Reshaping a minibinder against a DUF1499 protein

The surface this binder covered was made of two loop stretches and a neighboring helix, a mix of greasy side chains, backbone groups and lysines. It belonged to a DUF1499 domain-containing protein from Actinomycetes, and the sequence used may be just one domain of that protein.

The target sequence: MGSSATTTIDLAVTPDRAVAAVQRVVADNRFTPGEPSPDGHVVAFRTRKTMLSWELDAVATVTEAGAGSRVELTVDTAPGRPKALLDGKKNRKSVEKLAAQVEAAATA

The starting binder, 92 residues long: GKLSKKELMILLSKEVIKLMAKDPKGQKYKRKVERLLKNFKKKPDKKKALKKFFDKVFKVAEKFDKVVPKDKDIPEISLYELLDKMFRLLEQ

A model of the two together, with the target as the first chain:
């Protein structure tokens, strides 16, 4: 049990285009990309510290869903950062914001 | 004696105000929290009132965070630590 937060969005674009949308969000926010996945459909990255949040480790998992795609986003506070009771609430808001950014990037 | 949850919430919000006052872009947000605090002092020492106050302060903090440049090193995470202490009073 911990500060981890997960959300799922469905997109009317192909999995490859959903991956590109995630990568655009990473670049636009100047997040740190993680290691590439072998299949290219798991995108890992680390967010930037703000006044309200330590860095988050994020993973976007993209799968085919009908004619479109599904993106599952999970965030958690990076290892070695102080634990806070507020982390659950704040990380929930953070993952929802990331999902909205990915959706906007996919539909732009 | 021992401080009530309301009194502790007031003390912590004053620390939030001090922290915002240190930042050149924080004056607007400091004044917003000061106004919220003035109103909160009139409220009863009840969980519902404390939660409403915390939620309003948290929203001001979110707006303040948005005006700080994100392309530079963030100098301090003390605001989050103060907000977490306030949140802990609600979850006790």

The binder's third helix lay against the target's M51, L52, L86 and K93, the loop after it ran along target residues R48 to W54, and its fourth helix reached the target's A84 to K90. A script chose the mutations, and each candidate was compared with the parent sequence, meaning the best design up to that point. Every structure and every effect on binding here was computed, not measured.

The binder bearing I77E was predicted to stick to the target far worse than the parent sequence. In the binder's loop, I77 had rested against the target's W54, and with glutamate there the model found no reliable binding arrangement. A charged group was probably a poor substitute for a hydrocarbon beside that aromatic ring.

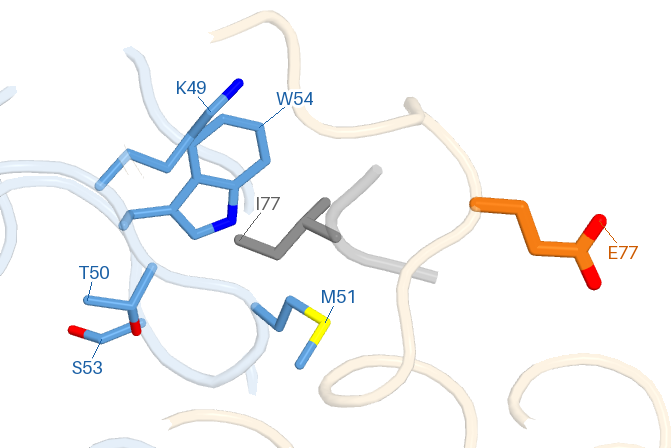
I77E laid onto the parent's pose near target K49, T50, M51, S53 and W54, with the old side chain gray, the new one orange and target residues blue. Dashes in these pictures mark polar contacts in a single prediction; only those that persist from model to model count as bonds in the text.

Grafting K66D onto the parent sequence improved its predicted grip on the target. The lysine, on the third helix, had made no lasting contact, whereas the aspartate formed a salt bridge with the target's K97. Reversing the charge plausibly turned an unfriendly neighbor into a partner. Elsewhere, binder L79 picked up target M51, and binder Y80 gained a hydrogen bond to the backbone of target L86. K66D was carried forward.

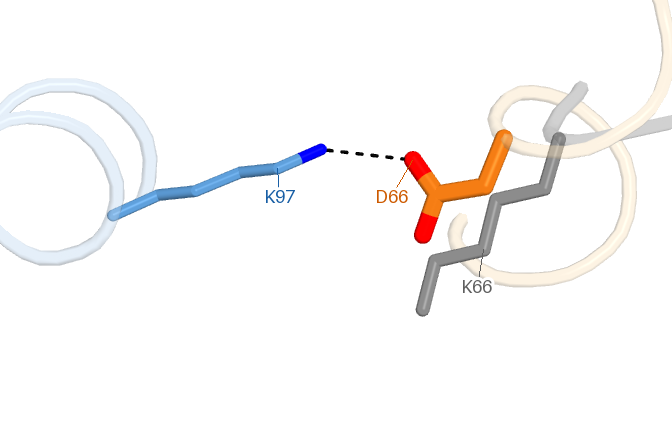
K66D with target K97.

When F58L, E76R and D84R were introduced together, the modelled complex was far weaker, with no trustworthy placement of the binder. On the third helix, F58 had lain against the target's K89, K90 and K93, while E76 in the loop only grazed target K49. On the fourth helix, D84 had hydrogen bonded to the backbone of target L85 and L86. Arginine cannot accept hydrogen bonds as a carboxylate does, making D84R a suspect, though the three changes could not be separated.

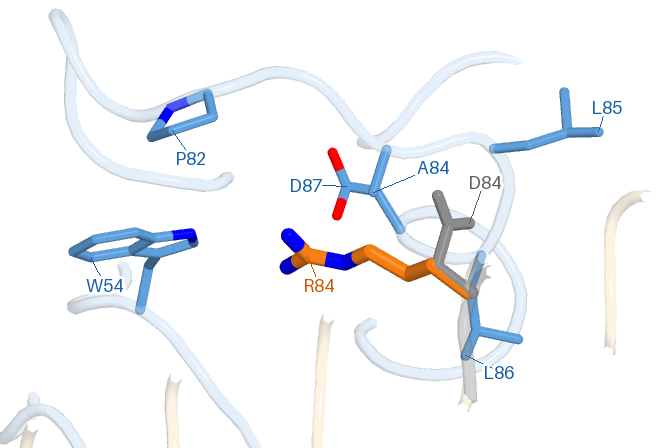
D84R laid onto the parent's pose near target W54, P82 and A84 to D87.

Next to the parent sequence, the Y80F and E91Q variant was predicted to bind better. Both sites were on the fourth helix. Losing the hydroxyl removed hydrogen bonds to the target's L86 and D87, but the ring stayed among target L52, A84, L86 and K90 and now leaned on D87 too. Q91 touched target L85 just as E91 had. This largely greasy site may have had little use for a hydroxyl, or shedding a charge beside a leucine may have helped. Both mutations were kept.

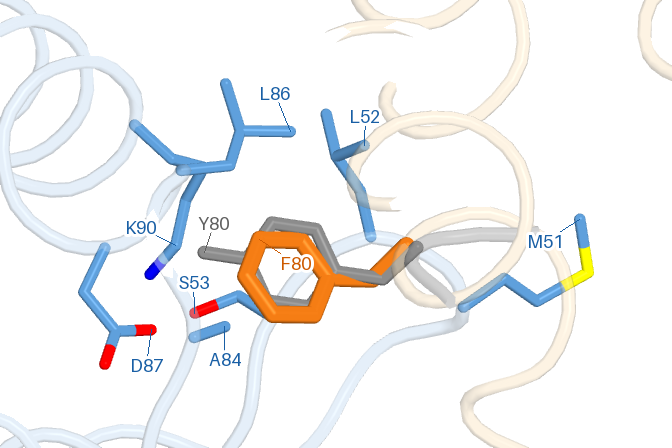
Y80F among target M51, L52, S53, A84, L86, D87 and K90.

The candidate carrying L19W and D84W was expected to hold the target far less well than its parent, and it had no convincing docked structure. L19 had reached from the first helix to the target's M51, where tryptophan may have been too bulky. The other mutation removed the aspartate that bonded to the backbone of target L85 and L86. Either could have done the damage.

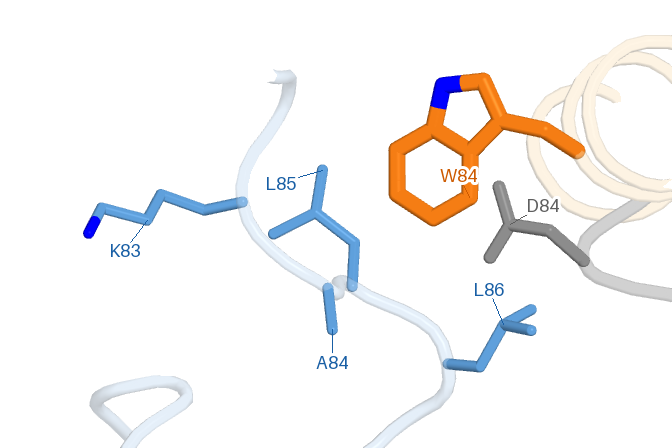
D84W beside target K83, A84, L85 and L86.

Adding P75I and R88M left the predicted grip about the same. In the loop, isoleucine kept the proline's contacts with target T50 and M51, and added both contact with target K49 and a backbone hydrogen bond to it. On the fourth helix, methionine met target L85 as arginine had. The extra contacts brought no clear benefit, and the parent sequence stayed.

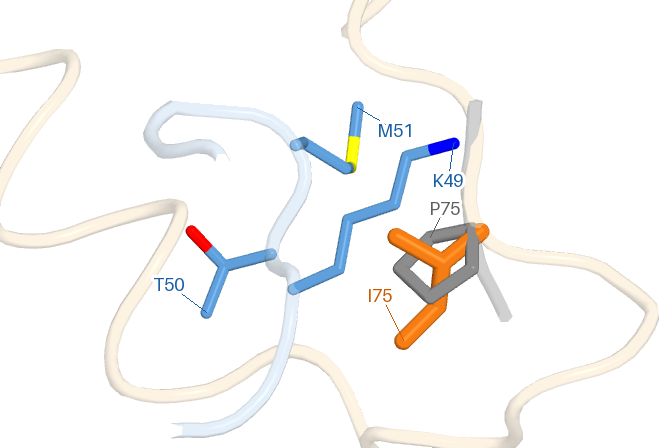
P75I beside target K49, T50 and M51.

With D65G and I77G in place, the computed complex was much weaker, and the binder's position became uncertain. D65, on the third helix, had hydrogen bonded to the target's T50 and to the backbone of its M51 and L52, while I77 had covered target S53 and W54. Glycine has no side chain for either job, and its flexibility may also have unsettled the helix or the loop.

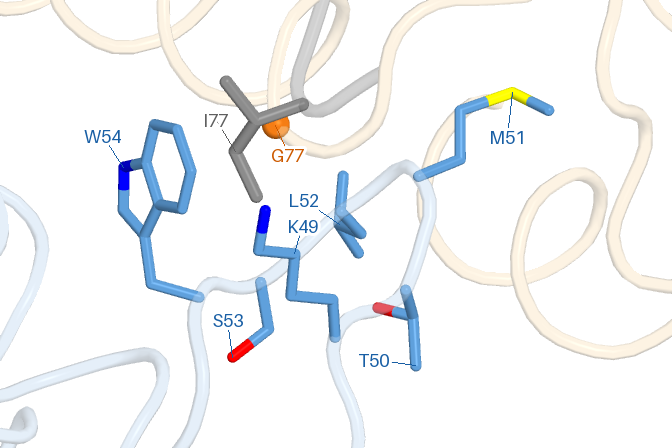
I77G beside target residues K49 to W54.

Compared with its parent, the L79Y and D84S variant bound far worse in the prediction, again without a dependable pose. L79, on the fourth helix, had nestled against the target's M51 and L52, a spot where tyrosine might not fit. Serine is shorter than aspartate and uncharged, so it may have been unable to hold the backbone of target L85 and L86. Three very different replacements for D84 had now fared badly, although each came with another mutation.

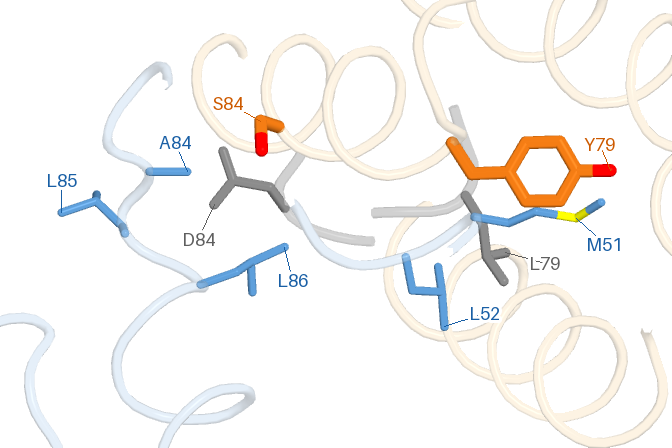
L79Y and D84S with target M51, L52, A84, L85 and L86.

The binder bearing E62W and S78A was predicted to stick better than the parent sequence. On the third helix, glutamate had touched the target's L52 and K93, and tryptophan extended that reach to K90, S94 and K97. Lysines have long hydrocarbon stems, which a broad ring can lie against. Binder F58 also gained contact with target L86. Position 78, on the fourth helix, merely brushed target M51 before and after. Both mutations went forward.

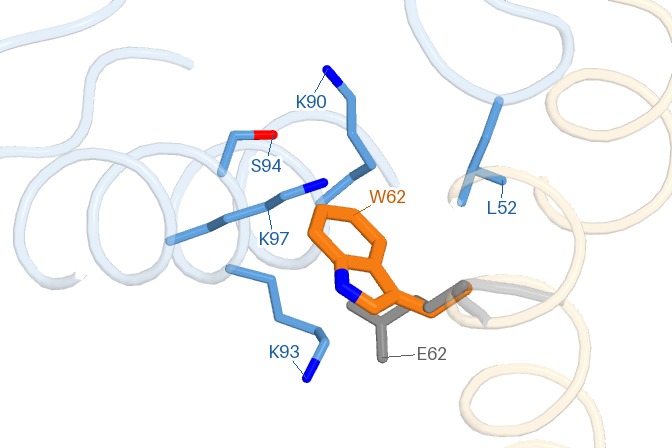
E62W among target L52, K90, K93, S94 and K97.

Putting W62E and I77V into the parent sequence loosened its modelled grip. Glutamate retreated to the target's L52 and K93, giving up K90, S94 and K97. Valine still covered target S53 and W54 and added a backbone hydrogen bond with target T50. The contacts pointed toward the lost ring as the cause, but this pair could not establish that, and neither change was kept.

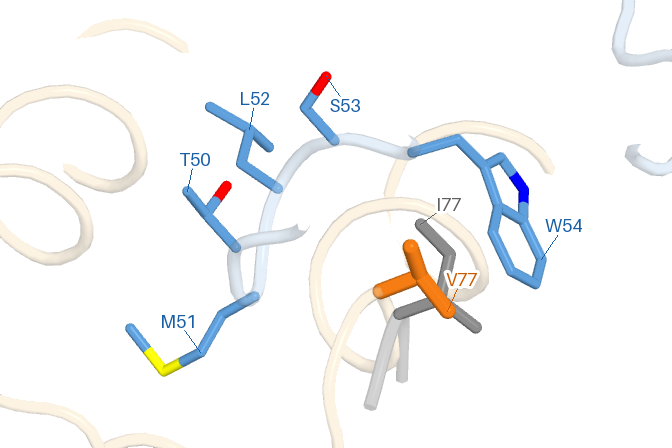
I77V beside target residues T50 to W54.

When F58M and D65P were introduced, the predicted complex was far weaker and no credible arrangement emerged. F58 had spanned the target's L86, K89, K90 and K93, a surface that a flexible methionine might cover less well. Proline removed the side chain that bonded to target T50, M51 and L52, and it also tends to disrupt helices. The blame could not be divided.

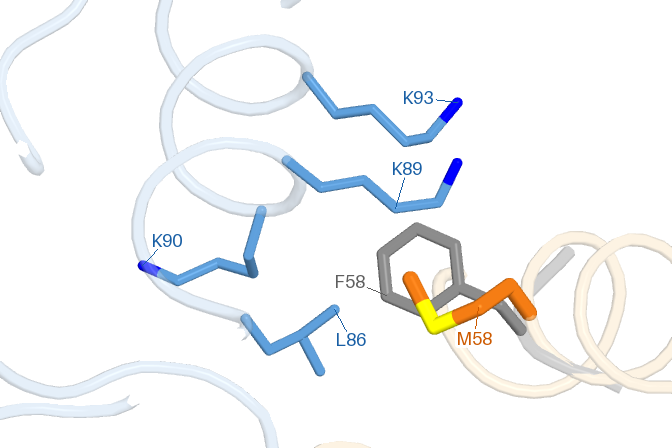
F58M laid onto the parent's pose near target L86, K89, K90 and K93.

Next to the parent sequence, the F80A and Q91S variant was computed to bind far worse. Alanine kept a backbone hydrogen bond with target M51 and contact with L52, but no longer reached the target's A84, L86, D87 or K90. Serine scarcely reached target L85. Binder L79 lost a backbone bond to target M51, and binder D84 lost its packing against target L86. New contacts from the binder's loop did not compensate for what was probably a hole in the middle of the interface.

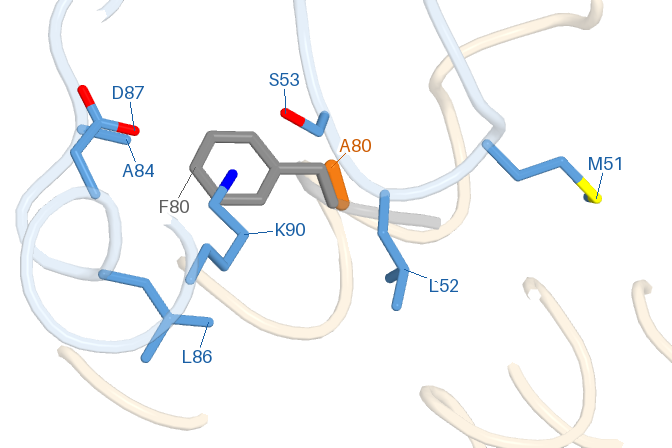
F80A among target M51, L52, S53, A84, L86, D87 and K90.

The candidate with W62E alone was predicted to stick worse than its parent. Glutamate made a salt bridge with the target's K93 and still touched L52, but contact with K90, S94 and K97 disappeared, as did that between binder F58 and target L86. This isolated the tryptophan's contribution: broad coverage here appeared to be worth more than a charge pair. W62 stayed.

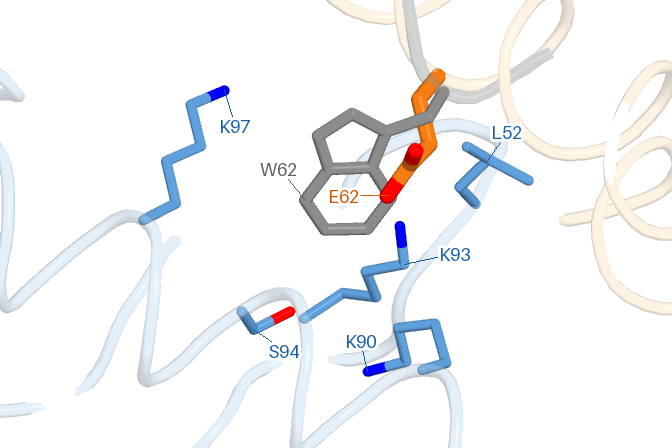
W62E among target L52, K90, K93, S94 and K97.

Grafting I74P, E76D and I77V onto the parent's loop improved the predicted grip. I74 had touched only M51 on the target, while proline also met K49 and T50 and made a backbone hydrogen bond to K49. D76 gave up the glutamate's salt bridge with that lysine, and V77 sat against target K49 and W54 instead of S53 and W54. Nearby, binder K70 gained a backbone bond to target R30 and binder D73 paired with target R48, although binder D65 lost its bonds to the target's backbone. Proline may have stiffened the loop into a better-fitting shape, but the credit belonged to the set, and all three were kept.

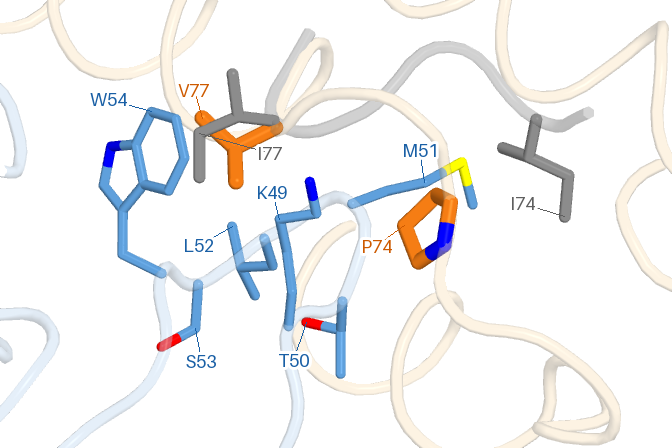
I77V and I74P along target residues K49 to W54.

With V77S and F80W introduced, the complex was expected to be far weaker. Serine kept contact with the target's W54 but lost K49. Tryptophan reached the target's P82 and K83 while leaving L86, D87 and K90, suggesting that the larger ring could not sit where phenylalanine had. Binder L19, W62 and K70 also lost contacts, with target M51, K97 and R30 respectively. Either mutation could have contributed.

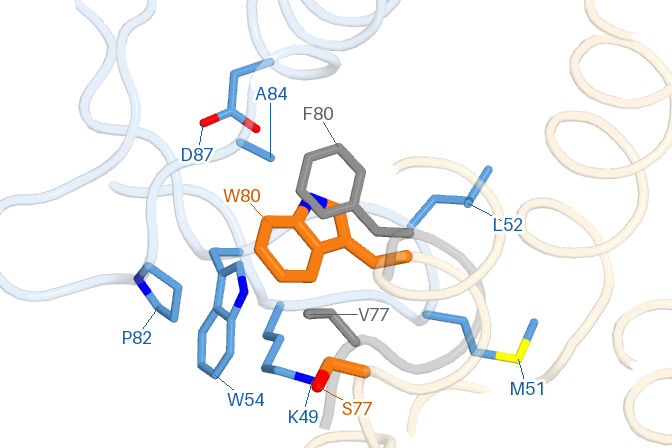
F80W and V77S with target K49, M51, L52, W54, P82, A84 and D87.

Set against the parent sequence, the F54Y and F87I variant bound much worse in the model. On the third helix, F54 had pressed against the target's L86 and K89, but tyrosine only skimmed L86. On the fourth, F87 had covered target L85 and L86, and isoleucine retained just L85. Both changes thinned the cover over target L86, a likely reason for the decline.

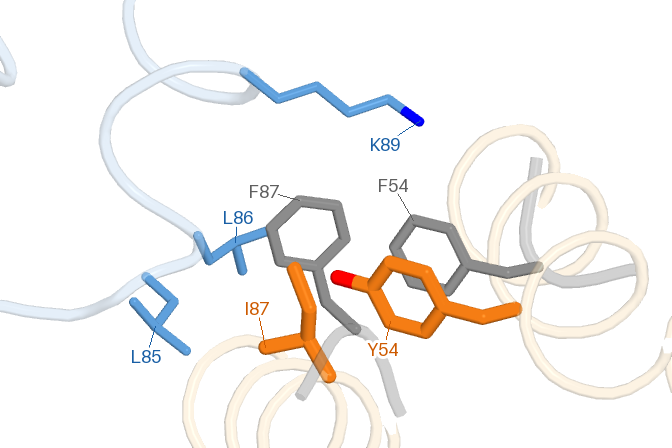
F87I and F54Y around target L85, L86 and K89.

The binder bearing F54L, D71E and K72Q was predicted to stick far worse than its parent. Leucine made no stable contact where the ring had met target L86 and K89, and binder F87 exchanged target L85 for K89. In the loop, E71 made a backbone hydrogen bond to target R30, which D71 had only grazed, and position 72 stayed at the fringe of target R48. The missing ring seemed the likeliest cause, though it was not tested alone.

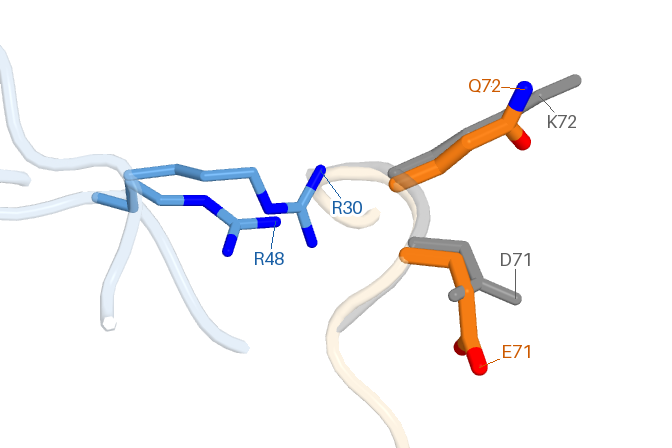
D71E and K72Q near target R30 and R48.

The best design therefore carried E62W, K66D, I74P, E76D, I77V, S78A, Y80F and E91Q. It was predicted to bind far better than the starting binder, with a confidently modelled interface.

Its sequence: GKLSKKELMILLSKEVIKLMAKDPKGQKYKRKVERLLKNFKKKPDKKKALKKFFDKVFKVAWKFDDVVPKDKDPPDVALFELLDKMFRLLQQ

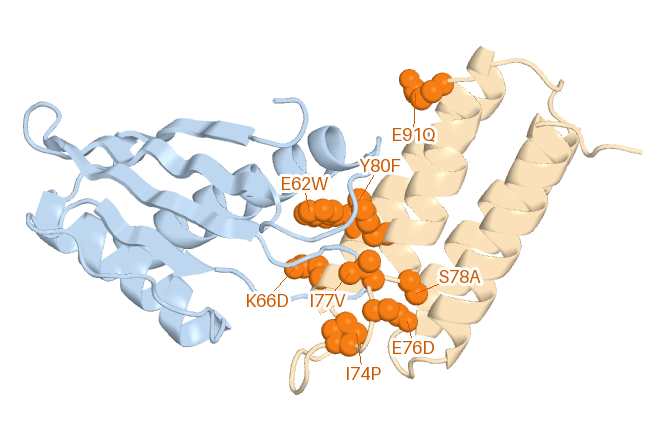
The whole final complex, with the target pale blue, the binder pale orange and the side chains that differ from the start as orange spheres.

The predictions favored a binder that covered the target's greasy side chains and lysine stems with well-fitted rings. That meant phenylalanines at binder positions 54, 58, 80 and 87 around target L86, and tryptophan at 62 across target L52 and the helix beside it. They also favored aliphatic side chains at binder positions 19 and 79 against target M51, and valine or isoleucine at 77 against target W54. Aspartate suited binder position 66, opposite target K97, position 65, beside target T50, and position 84, at the backbone of target L85 and L86.

The evidence was most direct for D66, W62 and keeping glutamate out of position 77, since the other preferences came from combined mutations. With that caution, the predictions argued against replacing D65 or D84, shrinking or enlarging F80, and stripping the rings from around target L86.